The site on this DUF4287 domain-containing protein from Chloroflexota poses a mixed chemical problem. Its helices and loops set acidic and basic side chains among leucines, methionines and aromatic rings, so a binder must cover greasy surface while accommodating charges that prefer water or a polar partner. The binder here is a nanobody (VHH), with three binding loops called CDR1, CDR2 and CDR3.

Target sequence, possibly one domain of the protein: MSALDQTVQTQLESIQAQLGMSLADVAELVKRTGLTRQGDIRWMLEREYGIKHGDAKMLVSVLFESHQQVAI

Starting nanobody: DVQLVESGGGLVQAGGSLGLSCAASGTSFIVYIPGWYRQAPGKQREMVATSTRGGTTNYADSAKGRFTISRDNAKNTVYLQMNSLKPEDTAVYYCNYWLRREGAGPEDYWGQGTQVTVSS

All structures and outcomes here are computed, so each verdict reflects a predicted interface score rather than a measured affinity. Residues are numbered sequentially along each chain, not by an antibody scheme. Each round mutates the working design, the best so far, and is compared with it.

## Round 1: position 54

Tyrosine in place of Gly54 in CDR2 leaves the score about level. The glycine backbone hydrogen-bonds to target Arg47, whereas tyrosine lies against target Arg47 and Glu48 and directs its backbone bond to Glu48. Binder Thr52 and Arg53 gain contacts with that glutamate, but binder Thr56 loses a hydrogen bond to it. Gains and losses may cancel, and the starting nanobody remains the working design.

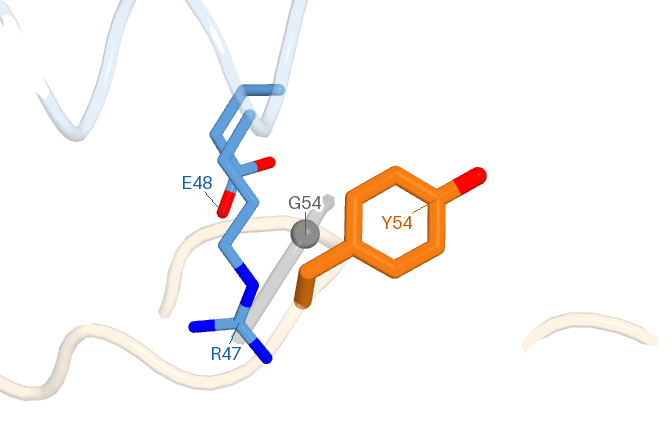
Tyrosine in place of Gly54, with the old residue in gray, the new one in orange and target Arg47 and Glu48 in blue. Here and below, any dashes link polar atoms that lie close in one sampled model; a bond that most other predictions lack is treated as absent in the text.

## Round 2: positions 53, 100 and 108

With glutamine in place of Arg53, phenylalanine in place of Arg100 and serine in place of Asp108, the nanobody is predicted to bind far more weakly. The two binder arginines only graze target Tyr49 and Gly20, respectively, while Asp108 forms a salt bridge with target Arg32. The variant cannot be placed reliably on the target. Losing the charge pair is a plausible cause, though the mutations are not tested separately. None is kept.

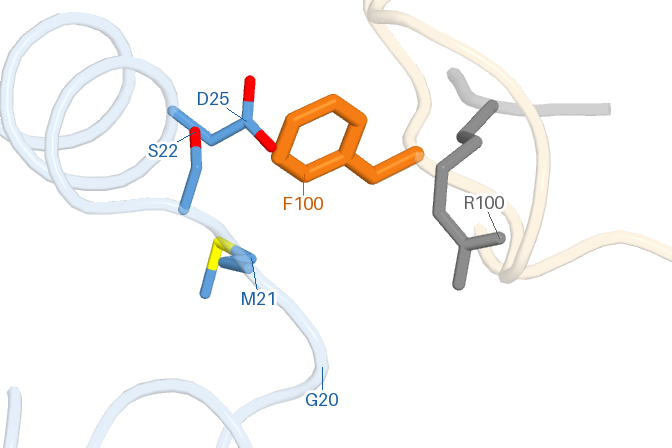
Phenylalanine in place of Arg100, overlaid on the earlier pose near target Gly20, Met21, Ser22 and Asp25.

## Round 3: position 32

Arginine in place of Tyr32 in CDR1 scores below the working design. The tyrosine rests on target Met21. Arginine keeps that contact, reaches target Tyr49 and hydrogen-bonds to the backbone of target Leu19. These added contacts do not explain the decline, although a charge may be costly beside such nonpolar neighbors. Tyrosine stays.

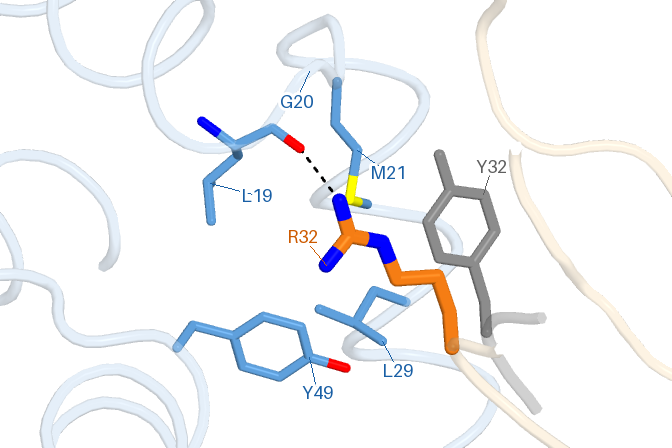
Arginine in place of Tyr32, among target Leu19, Gly20, Met21, Leu29 and Tyr49.

## Round 4: position 56

Valine in place of Thr56 is predicted to boost binding. This CDR2 threonine touches target Leu35 and hydrogen-bonds to target Arg47 and Glu48. Valine, similar in shape but with a methyl for the hydroxyl, keeps only the Leu35 contact. Meanwhile binder Thr52 settles against target Thr33, and binder Arg53 against target Glu48 and Tyr49. A better-seated loop may outweigh the lost hydrogen bonds. Val56 enters the working design.

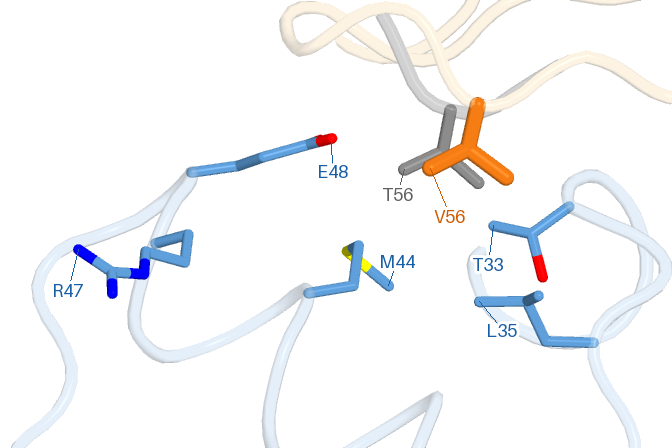
Valine in place of Thr56, with target Thr33, Leu35, Met44, Arg47 and Glu48.

## Round 5: positions 32, 50 and 105

Combining arginine in place of Tyr32, isoleucine in place of Thr50 and threonine in place of Gly105 has a strongly negative predicted effect. In the working design, Tyr32 now hydrogen-bonds to the backbone of target Leu19 and touches target Met21 and Tyr49. Binder Thr50 bonds to the backbone of target Arg32, and Gly105 has no stable partner. No dependable pose emerges for the variant. Isoleucine's lack of a hydroxyl may compound the penalty already seen for arginine, and the set is dropped.

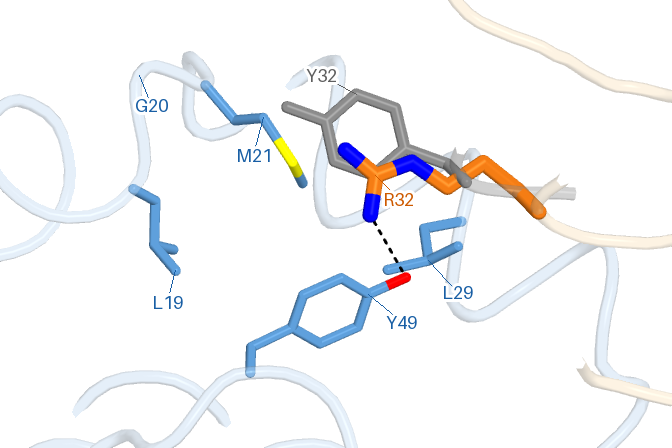
Arginine in place of Tyr32, shown with target Leu19, Gly20, Met21, Leu29 and Tyr49.

## Round 6: position 98

With phenylalanine in place of Trp98, the nanobody is predicted to bind more tightly. The CDR3 tryptophan spreads over target Met21, Asp25, Glu28, Leu29 and Arg32. Phenylalanine meets only Asp25 and Arg32, while binder Ile33 gains contact with target Thr33. The smaller ring may let the neighboring loop settle while still offering the arginine a flat face. Phe98 is carried forward.

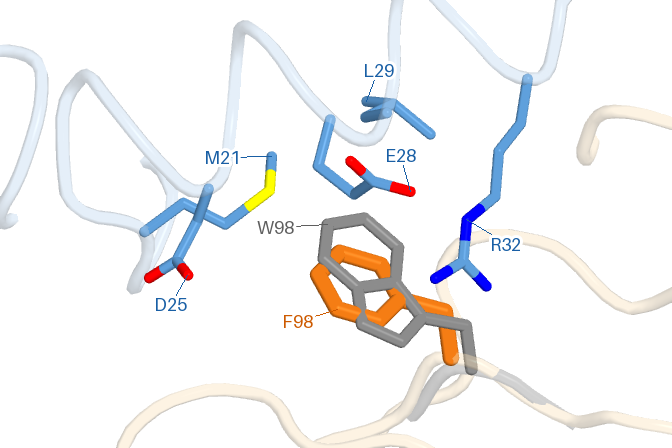
Phenylalanine in place of Trp98, beside target Met21, Asp25, Glu28, Leu29 and Arg32.

## Round 7: positions 52, 54 and 56

A variant with histidine in place of Thr52, asparagine in place of Gly54 and tyrosine in place of Val56 is far inferior by the score. Beforehand, Thr52 and the Gly54 backbone both hydrogen-bond to target Glu48, with Thr52 touching target Thr33 and Val56 touching target Leu35. Afterward, the binding geometry is too uncertain to read. All three residues grow, so crowding in CDR2 is possible. The working design is unchanged.

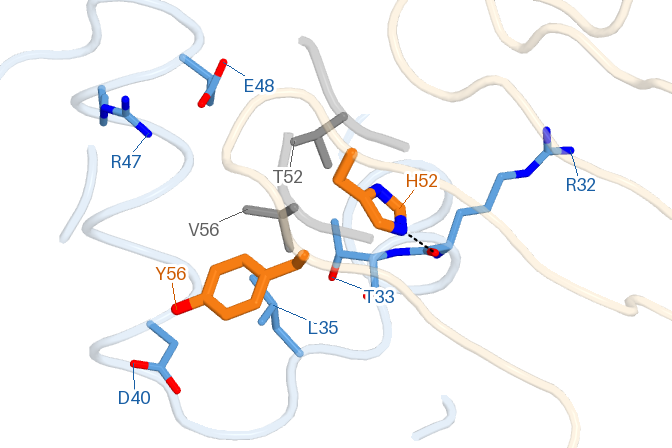
Histidine in place of Thr52 and tyrosine in place of Val56, near target Arg32, Thr33, Leu35, Asp40, Arg47 and Glu48.

## Round 8: positions 30, 54 and 55

Threonine in place of Ile30, tyrosine in place of Gly54 and isoleucine in place of Gly55 together score far below the working design. Binder position 30 makes no lasting contact in either form. Tyr54 keeps the backbone bond to target Glu48 and adds packing there. Where Gly55 merely skims that glutamate, Ile55 bonds to it through its backbone and reaches target Trp43.

In CDR1, however, Tyr32 loses a hydrogen bond to the backbone of target Gly20 and takes over from Ile33 against target Leu29. This rearrangement may offset the new CDR2 contacts, but no single mutation can be blamed. None is retained.

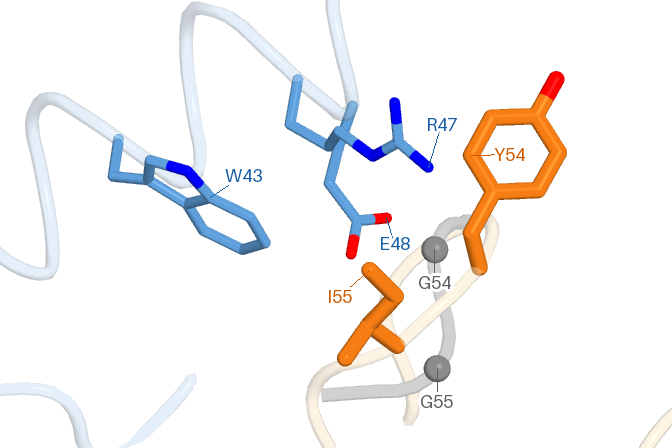
Tyrosine in place of Gly54 and isoleucine in place of Gly55, with target Trp43, Arg47 and Glu48.

## Round 9: position 55

On its own, isoleucine in place of Gly55 is predicted to diminish binding sharply. The glycine hardly meets target Glu48, and the variant has no trustworthy pose, so contacts offer little explanation. Glycine permits backbone angles that a branched residue resists, which may matter with the surrounding sequence as it stands. The mutation is set aside.

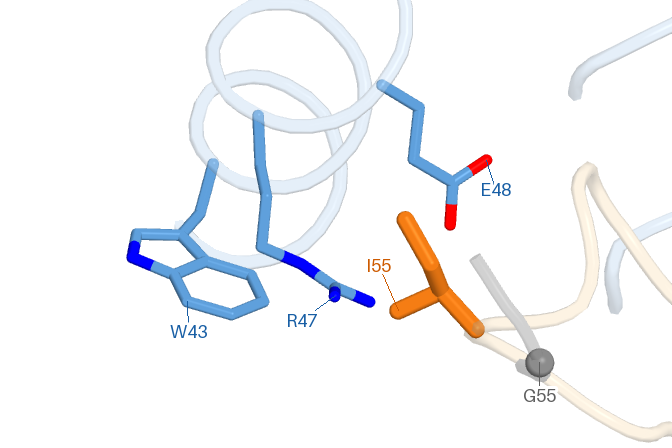
Isoleucine in place of Gly55, superimposed on the earlier pose beside target Trp43, Arg47 and Glu48.

## Round 10: position 54

Tyrosine in place of Gly54, tried alone on the current working design, has a large negative predicted effect. The backbone bond to target Glu48 disappears, the nanobody shifts its pose, and the tyrosine finds no consistent partner. The same mutation is neutral in round 1, before Val56 and Phe98 arrive, so its effect appears to depend on the rest of the binder. The working design keeps glycine.

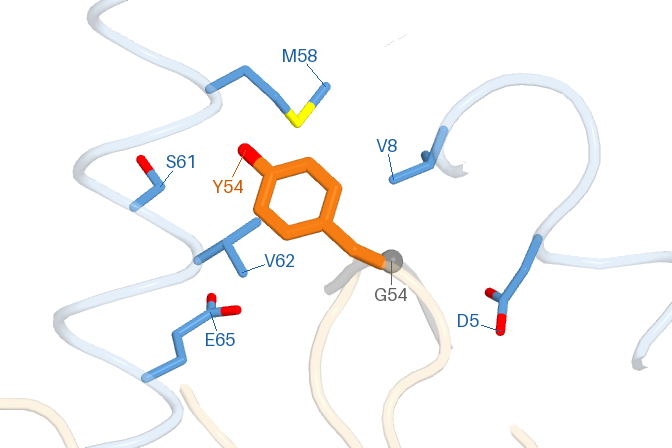
Tyrosine in place of Gly54, with the old binder laid onto the new pose near target Asp5, Val8, Met58, Ser61, Val62 and Glu65.

## Round 11: positions 34, 54 and 55

Alanine in place of Pro34, tyrosine in place of Gly54 and isoleucine in place of Gly55 together score above the working design. Tyr54 preserves the backbone bond to target Glu48 and also leans on that residue. Ile55 turns a glancing contact into another backbone bond to Glu48 and nestles among target Trp43, Met44, Arg47 and Glu48. Binder Val56 gains target Thr33 and Met44, although a few contacts lapse, including that of binder Arg53 with target Tyr49.

Neither proline nor alanine at binder position 34 steadily touches the target. Removing proline's constraint from CDR1 may help the enlarged CDR2 fit. Round 8 differs at position 30 as well, however, so alanine's contribution is not isolated. All three mutations join the working design.

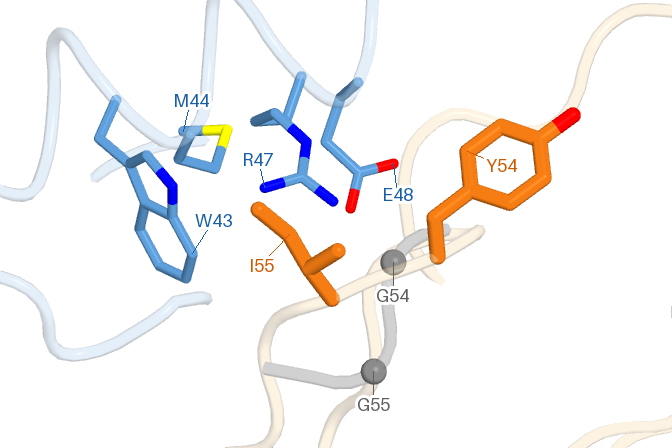
Isoleucine in place of Gly55 and tyrosine in place of Gly54, with target Trp43, Met44, Arg47 and Glu48.

## Round 12: positions 54, 55 and 56

With glycine in place of Tyr54, glycine in place of Ile55 and threonine in place of Val56, the nanobody is predicted to bind much more weakly. Both glycines only brush target Glu48, and the backbone bonds to it from binder positions 53 to 55 vanish. Thr56 bonds to Glu48 and keeps target Leu35 but gives up Thr33 and Met44. Ala34 with the original CDR2 thus appears insufficient, and the reversions are discarded.

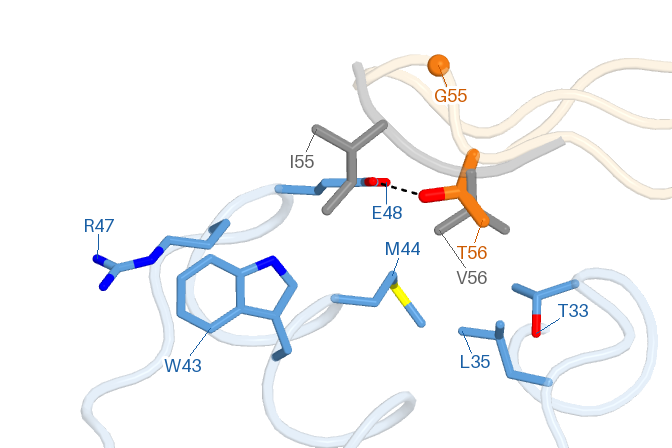
Threonine in place of Val56 and glycine in place of Ile55, near target Thr33, Leu35, Trp43, Met44, Arg47 and Glu48.

## Round 13: position 54

Glutamate in place of Tyr54 makes little difference to predicted binding. Like tyrosine, it lies against target Glu48 and hydrogen-bonds to it through the backbone, despite the like charges. In this setting the main chain seems to matter more than the side chain's identity. Tyr54 remains.

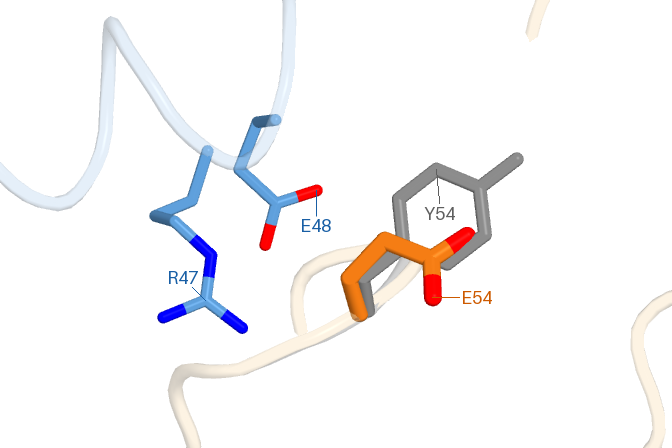
Glutamate in place of Tyr54, beside target Arg47 and Glu48.

## Round 14: position 98

Aspartate in place of Phe98 is greatly inferior by the score. The phenylalanine ring lies against target Arg32, while the variant yields no credible pose. Aspartate could in principle pair with arginine, but it removes the ring and probably brings negative charge close to target Asp25 and Glu28. Phe98 is kept.

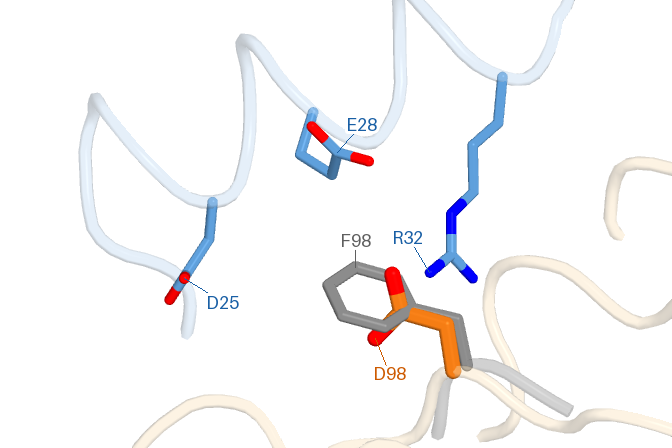
Aspartate in place of Phe98, with target Asp25, Glu28 and Arg32.

## Round 15: position 56

Serine in place of Val56 scores on a par with the working design. Valine contacts target Thr33, Leu35 and Met44, whereas serine only skims Leu35, Met44 and Glu48, and binder Phe98 regains target Asp25. Round 4 therefore does not imply that this position must be hydrophobic; with Ile55 next door, valine's packing may be dispensable. Val56 stays.

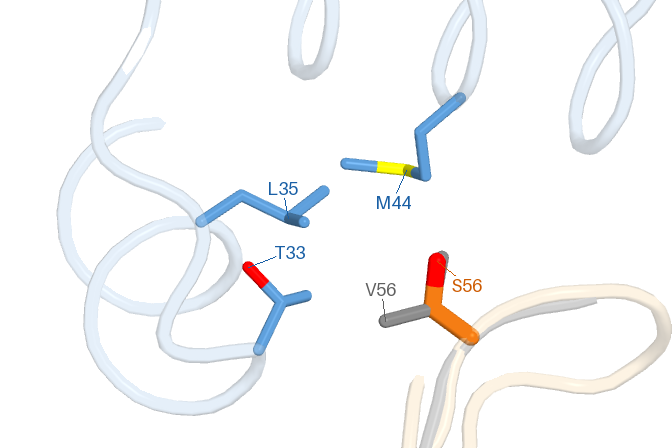
Serine in place of Val56, near target Thr33, Leu35 and Met44.

## Round 16: position 98

Valine in place of Phe98 is predicted to diminish binding. The short, branched side chain scarcely reaches target Arg32, on which the ring rests. Hydrophobicity alone seems insufficient without the reach or flat face of phenylalanine, which is retained.

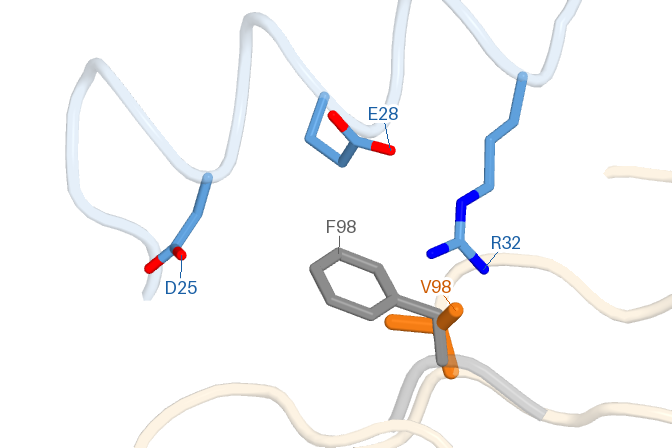
Valine in place of Phe98, with target Asp25, Glu28 and Arg32.

## The final design

The best design is that of round 11, which scores far above the starting nanobody and has a confidently predicted interface. It carries Ala34, Tyr54, Ile55, Val56 and Phe98.

Final nanobody: DVQLVESGGGLVQAGGSLGLSCAASGTSFIVYIAGWYRQAPGKQREMVATSTRYIVTNYADSAKGRFTISRDNAKNTVYLQMNSLKPEDTAVYYCNYFLRREGAGPEDYWGQGTQVTVSS

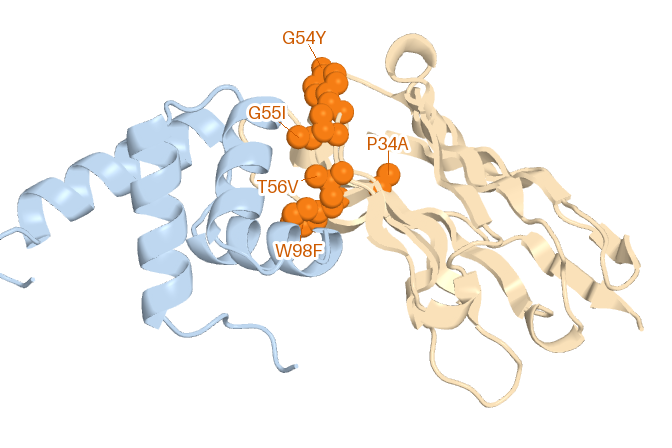
The whole final complex, with the target in pale blue, the binder in pale orange and the side chains that differ from the start as orange spheres.

The predictions favor a binder organized around target Glu48 and Arg32. CDR2 holds Glu48 through Thr52 and the backbone of positions 53 to 55, while nonpolar Ile55 covers target Trp43 and Met44. That isoleucine is favored only in the combination with Ala34 and Tyr54. Once these are present, binder position 54 also accepts glutamate, and position 56 accepts valine or serine.

Around target Arg32, the favored arrangement is a phenyl ring at binder position 98, a salt bridge from Asp108 and hydrogen bonds from Thr50, Asn58 and Asn96, though these polar residues are not tested singly. In CDR1, aromatic Tyr32 covers target Met21 and Tyr49, and aliphatic Ile33 covers target Leu29.

The predictions disfavor arginine at binder position 32, and they place tryptophan, valine and especially aspartate below phenylalanine at 98. They also argue against enlarging positions 52, 54 and 56 together, or assuming that bulk at 54 or 55 will help outside the combination in which it scores well.